Interviewer: A glutamine sits among exposed leucines on a helix of our target, a bacterial globin. The target sequence is: MKYGELDGSFLAAGGESGIFSLVEDFYRQMETLPQAKLIRSMHPDDLTESIDKLARFLCAWLGGPKLYREKYGAISIPRAHQHLSISTTERDAWLLCMQKALLNTDYTDDFQQYLLRQLAVPANRCVNAA

The binder is a nanobody, numbered sequentially along its chain, and it starts as: EVQLVESGGRLVRTGGSLRLSCAASGSTSRIVNMGWFRQAPGKEREVVALIMILLGIPWHADFVKGRFTISRDNAKNTVYLQMNSLKPEDTAVYYCAAETRDGGAMYWGQGTQVTVSS

Computed backbone of the complex, before any changes:
């Protein structure tokens, strides 16, 4: 299966349910890792909407259904984060949380590495402070 | 199985610099994160710095920010800790650690003693 071709990445992630499970674990990591303390504080106490938004975004981003657009409309990742002071430290913590969540999946090593490399792109686009 | 060998610990004066190295061998393709921990006498082991192998992303504990820098040489499966502006409170045994994708299993080196004199 070639990642990023048609819906191959979406299926490799376990479809909608797999992606929701991954994002739920991602936020569990954010709640527990000391490295993620600041980025966690940028989120509401109740993460229900945060989980829903990220999972729906990733579904479309991985070549699946446009679930974010269907519920929340169009998104500009930099504009959605422009009210926050996001440095490379916060980007790095975000990526660490995702790595930890991926390690708990049954995804192949190649797919986990692929996802981390690809997710670094939108994570970098959110950086707006030194 | 992963084996880690540290080197470079020695006696240095306050304000001095030191470079620790850690070479990994064995199942090194399974390593996802590497880093440095330290343990001073009578204290618990504490994380000093980490590096994500895939993306090269470093992290440093607040008590060493600006003074210590973790780096890596992927070709030799080696990580380094450049330690600058050393203080007596940096005196500790420094341990290399590796986290693998096999359930997050942690492997540890034998430790290398760093002593910072007044």
């Amino acid at each position: 299966m070639k990642y990023g071709e048609l819906d191959g990445s979406f299926l490799a992630a376990g479809g909608e349910s797999g992606i929701f499970s991954l994002v739920e674990d991602f936020y569990r990591q954010m709640e527990t890792l000391p490295q993620a303390k600041l980025i966690r504080s940028m989120h509401p106490d109740d993460l229900t909407e945060s989980i829903d938004k990220l999972a729906r975004f990733l579904c479309a981003w991985l070549g699946g259904p446009k679930l974010y657009r269907e519920k929340y409309g169009a998104i500009s990742i930099p504009r959605a984060h422009q009210h926050l002071s996001i440095s490379t430290t916060e980007r790095d913590a975000w990526l660490l949380c995702m790595q930890k969540a991926l390690l708990n999946t049954d995804y192949t090593d190649d797919f986990q590495q692929y996802l981390l490399r690809q997710l670094a792109v939108p994570a970098n686009r959110c950086v707006n402070a030194a | 199985e992963v084996q880690l060998v540290e080197s470079g610990g020695r006696l240095v004066r306050t304000g001095g610099s030191l470079r620790l190295s850690c070479a990994a061998s064995g199942s090194t393709s399974r390593i996802v994160n590497m880093g440095w921990f330290r343990q001073a006498p009578g204290k618990e082991r504490e994380v000093v710095a980490l590096i994500m192998i895939l993306l090269g992303i470093p992290w440093h504990a607040d008590f060493v920010k600006g003074r210590f820098t973790i780096s890596r040489d992927n070709a030799k499966n080696t990580v380094y800790l450049q330690m600058n502006s050393l203080k007596p409170e940096d005196t500790a045994v420094y341990y290399c650690a590796a986290e693998t994708r096999d359930g997050g299993a942690m492997y540890w080196g034998q430790g290398t003693q760093v002593t910072v004199s007044s």

How do they meet?

Designer: All structures and outcomes here are computed predictions, so real binding may differ. That glutamine, target Gln99, hydrogen-bonds with binder Asn33 and the backbone of Val32, both in CDR1. CDR2 lies against target Leu95, Leu96 and Leu116. Binder Arg30 and Arg101 form salt bridges with target Asp109, and binder Glu99 with target Lys100.

Interviewer: Does N33V+R101K weaken the interaction?

Designer: Yes, it is predicted to weaken it greatly. Valine cannot reproduce Asn33's side-chain hydrogen bond to target Gln99, while lysine keeps the charge that Arg101 offers target Asp109. No reliable bound arrangement emerges, so the new contacts are unknown, and neither mutation can be singled out.

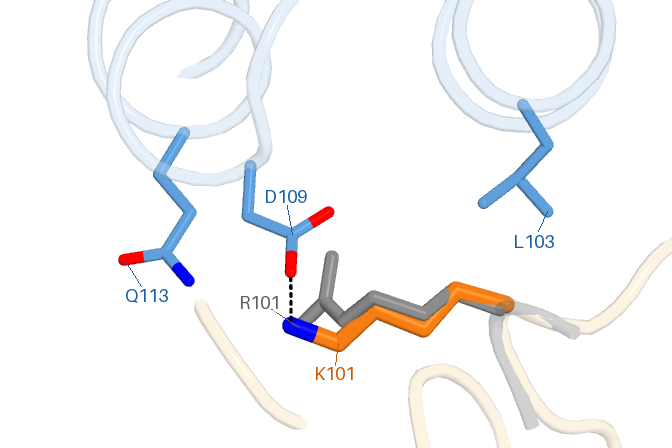
Binder R101K near target Leu103, Asp109 and Gln113, with the old side chain gray, the new one orange and target residues blue. Only one of the repeated predictions is pictured each time, with dashes for its possible hydrogen bonds; a bond that most other predictions lack is treated as absent in the text.

Interviewer: Does V32N+M52T strengthen binding?

Designer: No, predicted binding gets far weaker. Binder Val32 normally rests on target Leu103, and Met52 on target Leu96 and Gln99. This variant cannot be placed with confidence, but more polar side chains plausibly suit those leucines poorly.

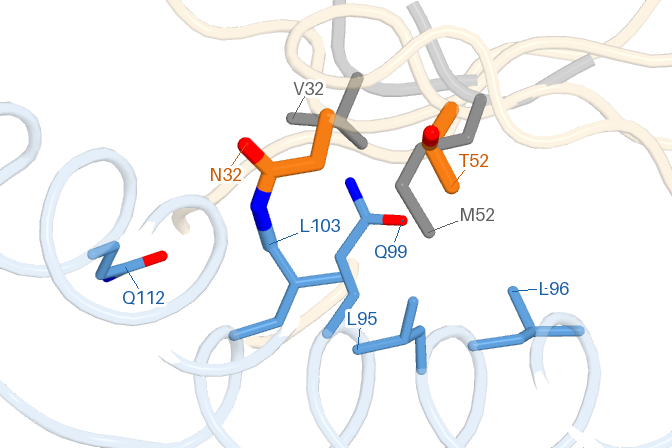
Binder V32N+M52T near target Leu95, Leu96, Gln99 and Leu103.

Interviewer: Does the V32L+L54K variant bind less or more avidly than the start?

Designer: Less avidly, by prediction. Binder Leu32 still meets target Leu103 but loses the backbone bond to Gln99. In CDR2, Leu54 spans target Gln113, Leu116 and Arg117, whereas lysine keeps only Gln113. New contacts from binder Trp59 and Lys65 apparently cannot compensate, and the start remains the working design.

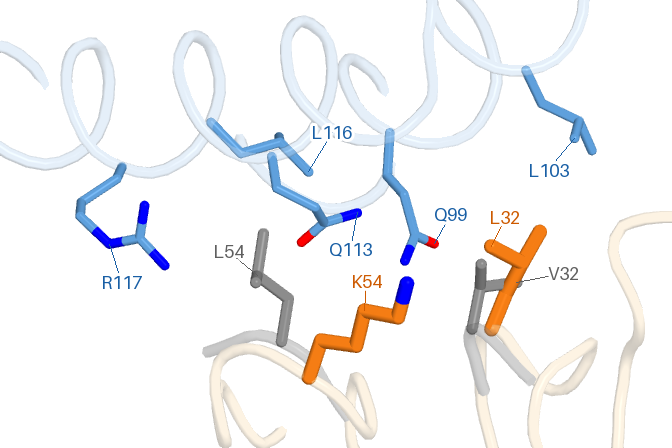
Binder V32L+L54K near target Gln99, Leu103, Gln113, Leu116 and Arg117.

Interviewer: Would L55F+G103R make a stronger or a weaker candidate?

Designer: Stronger, the prediction suggests, and it becomes the working design. Binder Leu55 touches only target Arg117, while phenylalanine also reaches Leu95, Leu116 and Ala120. In CDR3, Gly103 has no lasting contact, but arginine forms a salt bridge with target Asp106 and a hydrogen bond to the backbone of Asn104. Either mutation could supply the gain, which comes despite binder Arg101 losing its salt bridge.

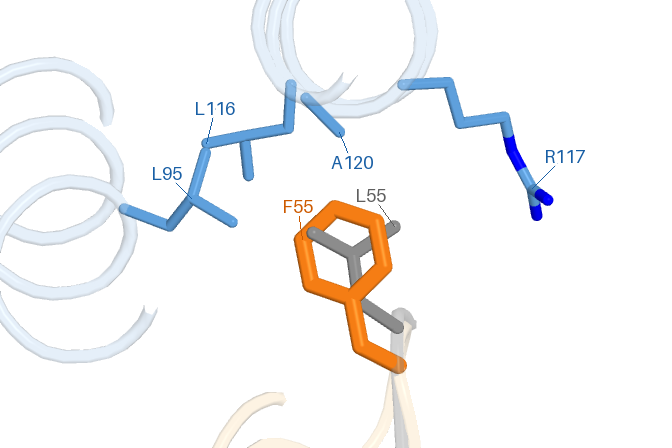
Binder L55F near target Leu95, Leu116, Arg117 and Ala120.

Interviewer: Would T100F+R103H count as affinity-maturing?

Designer: No, it sharply erodes predicted affinity. Binder position 100 only grazes target Leu103, as threonine or phenylalanine. Histidine touches target Asn104 and bonds to the backbone of Leu103, but the Asp106 salt bridge goes, probably because histidine is shorter and mostly neutral. Binder Leu50 and Met52 also leave target Leu96.

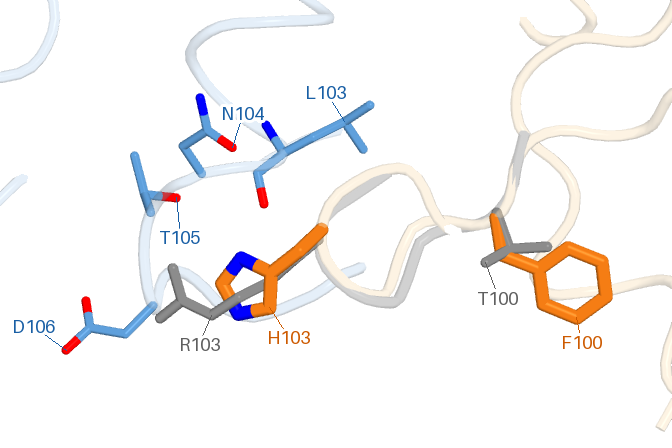
Binder T100F+R103H near target Leu103, Asn104, Thr105 and Asp106.

Interviewer: Does P58L weaken the interaction?

Designer: No, the modelled interaction tightens, and the mutation is kept. Neither proline nor leucine at this CDR2 position touches the target consistently, so the contacts do not explain the gain.

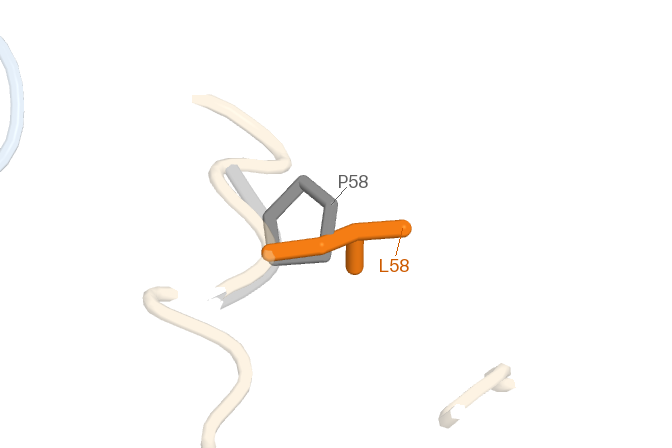
Binder P58L, with no target residue close enough to draw.

Interviewer: Does G56D strengthen binding?

Designer: No, predicted binding stays about the same. Neither residue engages the target steadily from this part of CDR2, which may be why the charge is tolerated. The working design keeps glycine.

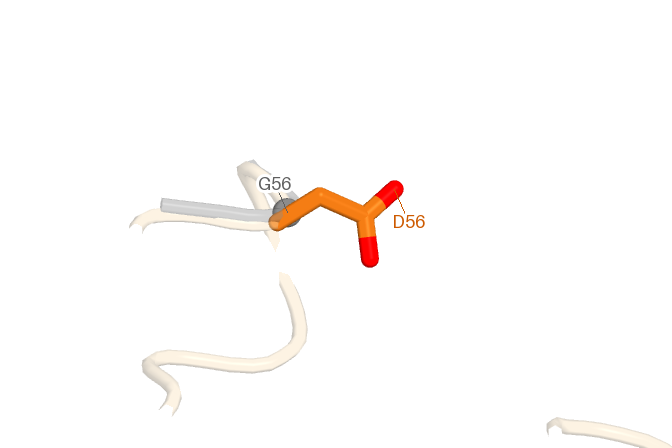
Binder G56D, with no target residue near enough to show.

Interviewer: Does T100L+G104R bind less or more avidly than the working design?

Designer: Far less avidly, as modelled. In CDR3, leucine brushes target Leu103 just as Thr100 does, while arginine gives up Gly104's faint contact with it. Binder Arg103 gains contact with that leucine, and binder Val32 leaves target Gln99. These small shifts hardly explain so large a drop.

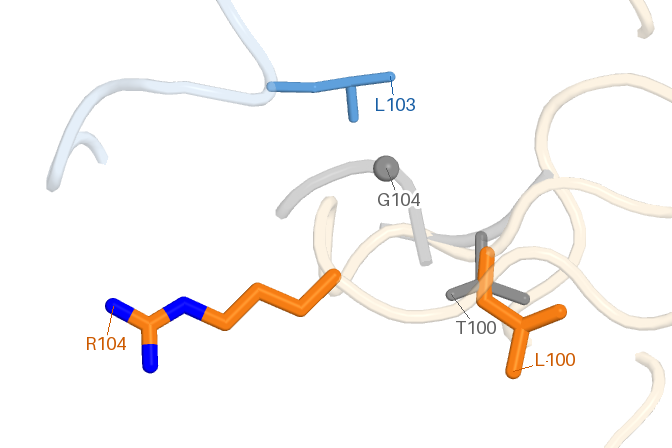
Binder T100L+G104R near target Leu103.

Interviewer: Would R30Y+I57L be a stronger or a weaker candidate?

Designer: Much weaker, by prediction. Binder Arg30 pairs with target Asp109, whereas uncharged tyrosine finds no stable partner. Binder position 57 rests on target Asp92 either way. The lost charge pair is a plausible cause, although binder Arg101 regains its own bridge to Asp109, and the trial does not separate the mutations.

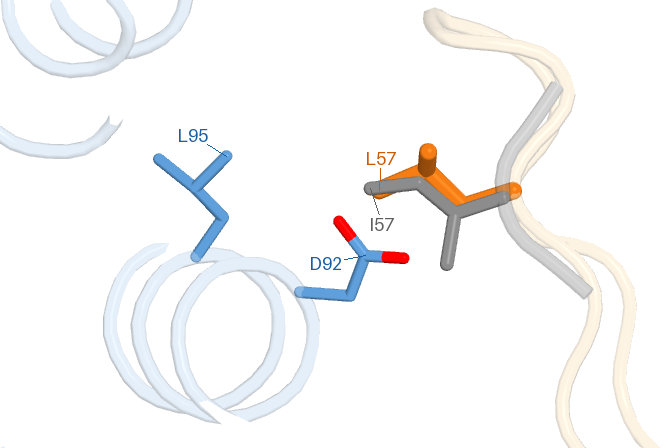
Binder I57L near target Asp92 and Leu95.

Interviewer: Would L50R+L54N mature affinity?

Designer: No, computed affinity falls steeply. Arginine preserves Leu50's contact with target Leu96. But where binder Leu54 covers target Gln113 and Leu116, asparagine merely skims Gln113. Binder Met52 and Phe55 also lose target Leu95, suggesting that added polarity loosens CDR2 from this hydrophobic patch.

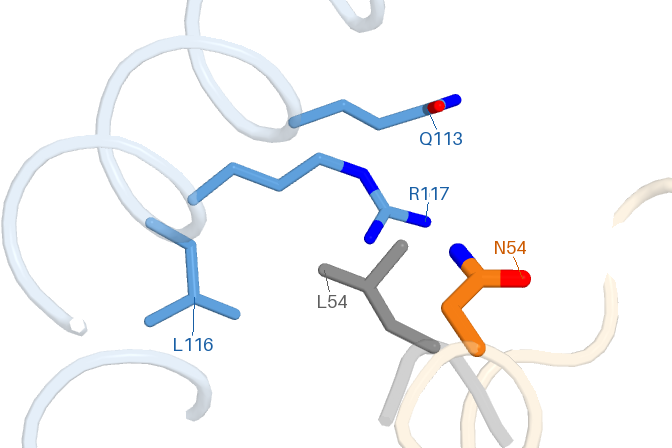
Binder L54N near target Gln113, Leu116 and Arg117.

Interviewer: Does L54K+R103H weaken the interaction?

Designer: Yes, it is expected to weaken it severely. Binder Lys54 loses target Leu116 and scarcely reaches Gln113. Binder His103 trades arginine's bonds to target Asn104 and Asp106 for a glancing touch on Leu103. Both hydrophobic packing and charge pairing appear to suffer.

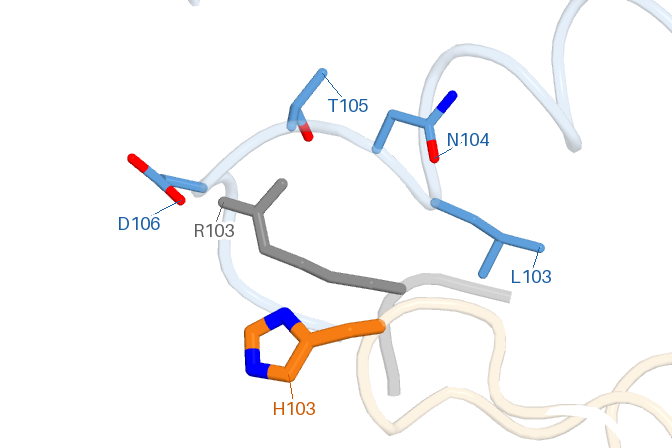
Binder R103H near target Leu103, Asn104, Thr105 and Asp106.

Interviewer: Does L54R+R103N strengthen binding?

Designer: No, modelled binding gets much weaker. Binder Arg54 keeps target Gln113 but loses Leu116, and its charge may be unwelcome near target Arg117. Binder Asn103, short and neutral, only brushes target Leu103 and Asn104, with no bridge to Asp106. Target Asp109 also switches its salt bridge from binder Arg30 to Arg101.

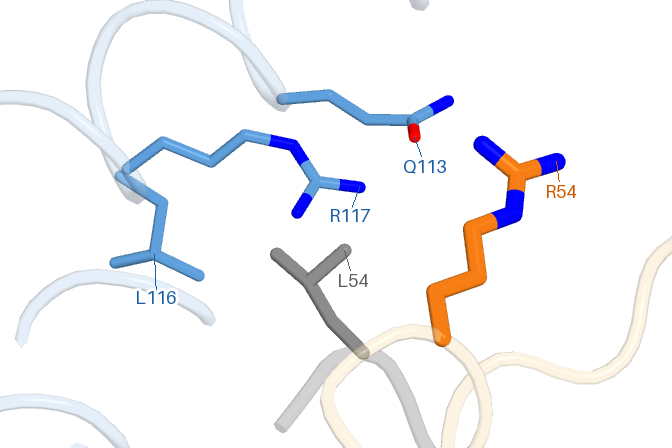
Binder L54R near target Gln113, Leu116 and Arg117.

Interviewer: Would F55L+W59L give a stronger or a weaker candidate?

Designer: Stronger, as predicted, and both mutations enter the working design. Restoring binder Leu55 gives up target Leu95 and Ala120 but keeps Leu116 and Arg117. Binder Trp59 leans on the target loop at Pro34 and Gln35, whereas leucine settles against Asp92 and Leu96 on the helix. That fit may outweigh the lost contacts, though neither mutation is tested alone.

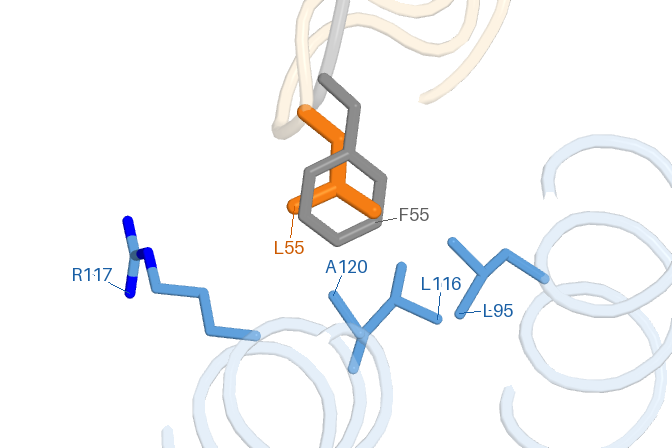
Binder F55L near target Leu95, Leu116, Arg117 and Ala120.

Interviewer: Does L55Y+L58V bind less or more avidly than that design?

Designer: Less avidly, in the prediction. Tyrosine keeps Leu55's contact with target Leu116 but loses Arg117, and neighbouring binder Leu54 loses both. Binder position 58 only grazes target Asp92 either way. Since phenylalanine can fit at 55, tyrosine's hydroxyl may be the difficulty, but valine could also contribute.

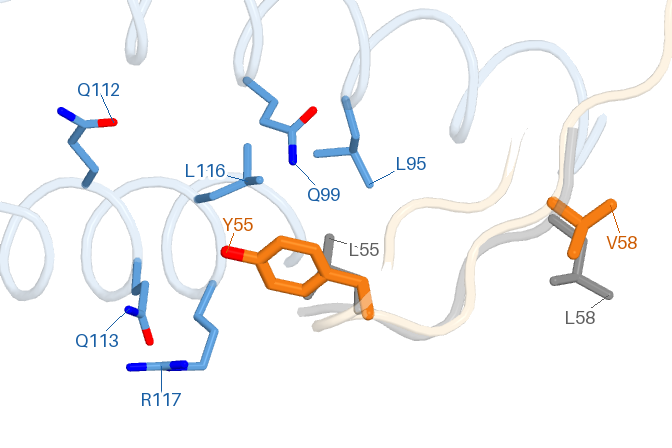
Binder L55Y+L58V with target Leu95, Gln113, Leu116 and Arg117.

Interviewer: Would N33H+R101T be an affinity-maturing change?

Designer: No, it heavily erodes predicted affinity. Histidine retains Asn33's hydrogen bond to target Gln99 and adds packing there. Binder Arg101 lies along target Asp109 and Gln113, while threonine touches and hydrogen-bonds to Asp109 alone. Binder Val47 loses its packing against target Pro34, as does binder Glu99 against target Lys100, so the wider fit may be disturbed.

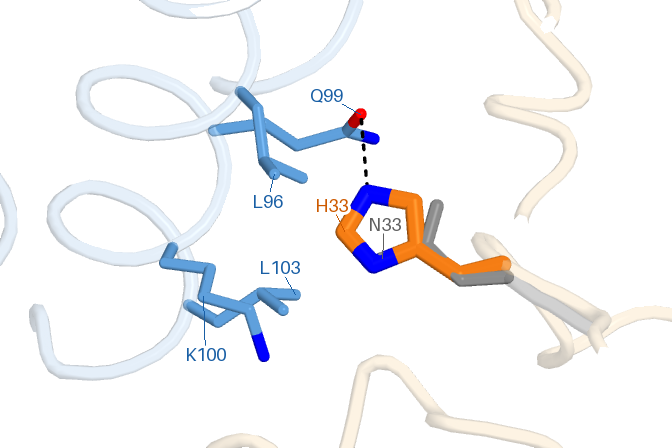
Binder N33H near target Leu96, Gln99, Lys100 and Leu103.

Interviewer: Which design comes out best overall?

Designer: The one carrying P58L+W59L+G103R, which is predicted to bind far better than the start, with a confidently modelled interface. Its sequence is: EVQLVESGGRLVRTGGSLRLSCAASGSTSRIVNMGWFRQAPGKEREVVALIMILLGILLHADFVKGRFTISRDNAKNTVYLQMNSLKPEDTAVYYCAAETRDRGAMYWGQGTQVTVSS

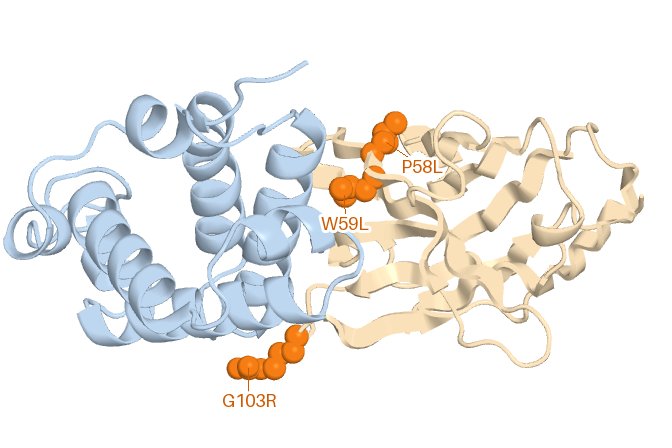
The final complex, with the target pale blue, the binder pale orange and side chains that differ from the start as orange spheres.

Interviewer: What does this target want from a binder?

Designer: The predictions favor a hydrophobic CDR2, with Leu50, Met52, Ile57 and Leu59 over the patch formed by target Asp92, Leu95 and Leu96, and binder Leu54 and Leu55 against target Leu116 and Arg117. They also prefer leucine to proline at binder position 58, for unclear reasons. In CDR1, they favor Val32 on target Leu103 and a compact hydrogen-bonding Asn33 at target Gln99.

Around that core they favor complementary charges: binder Arg30 with target Asp109, binder Glu99 with target Lys100, and binder Arg103 with target Asp106, with the long binder Arg101 retained. Most of this evidence comes from paired mutations, but it argues against polar or charged residues at binder position 54, larger hydrophobic ones at 100, and shorter, neutral replacements for those arginines.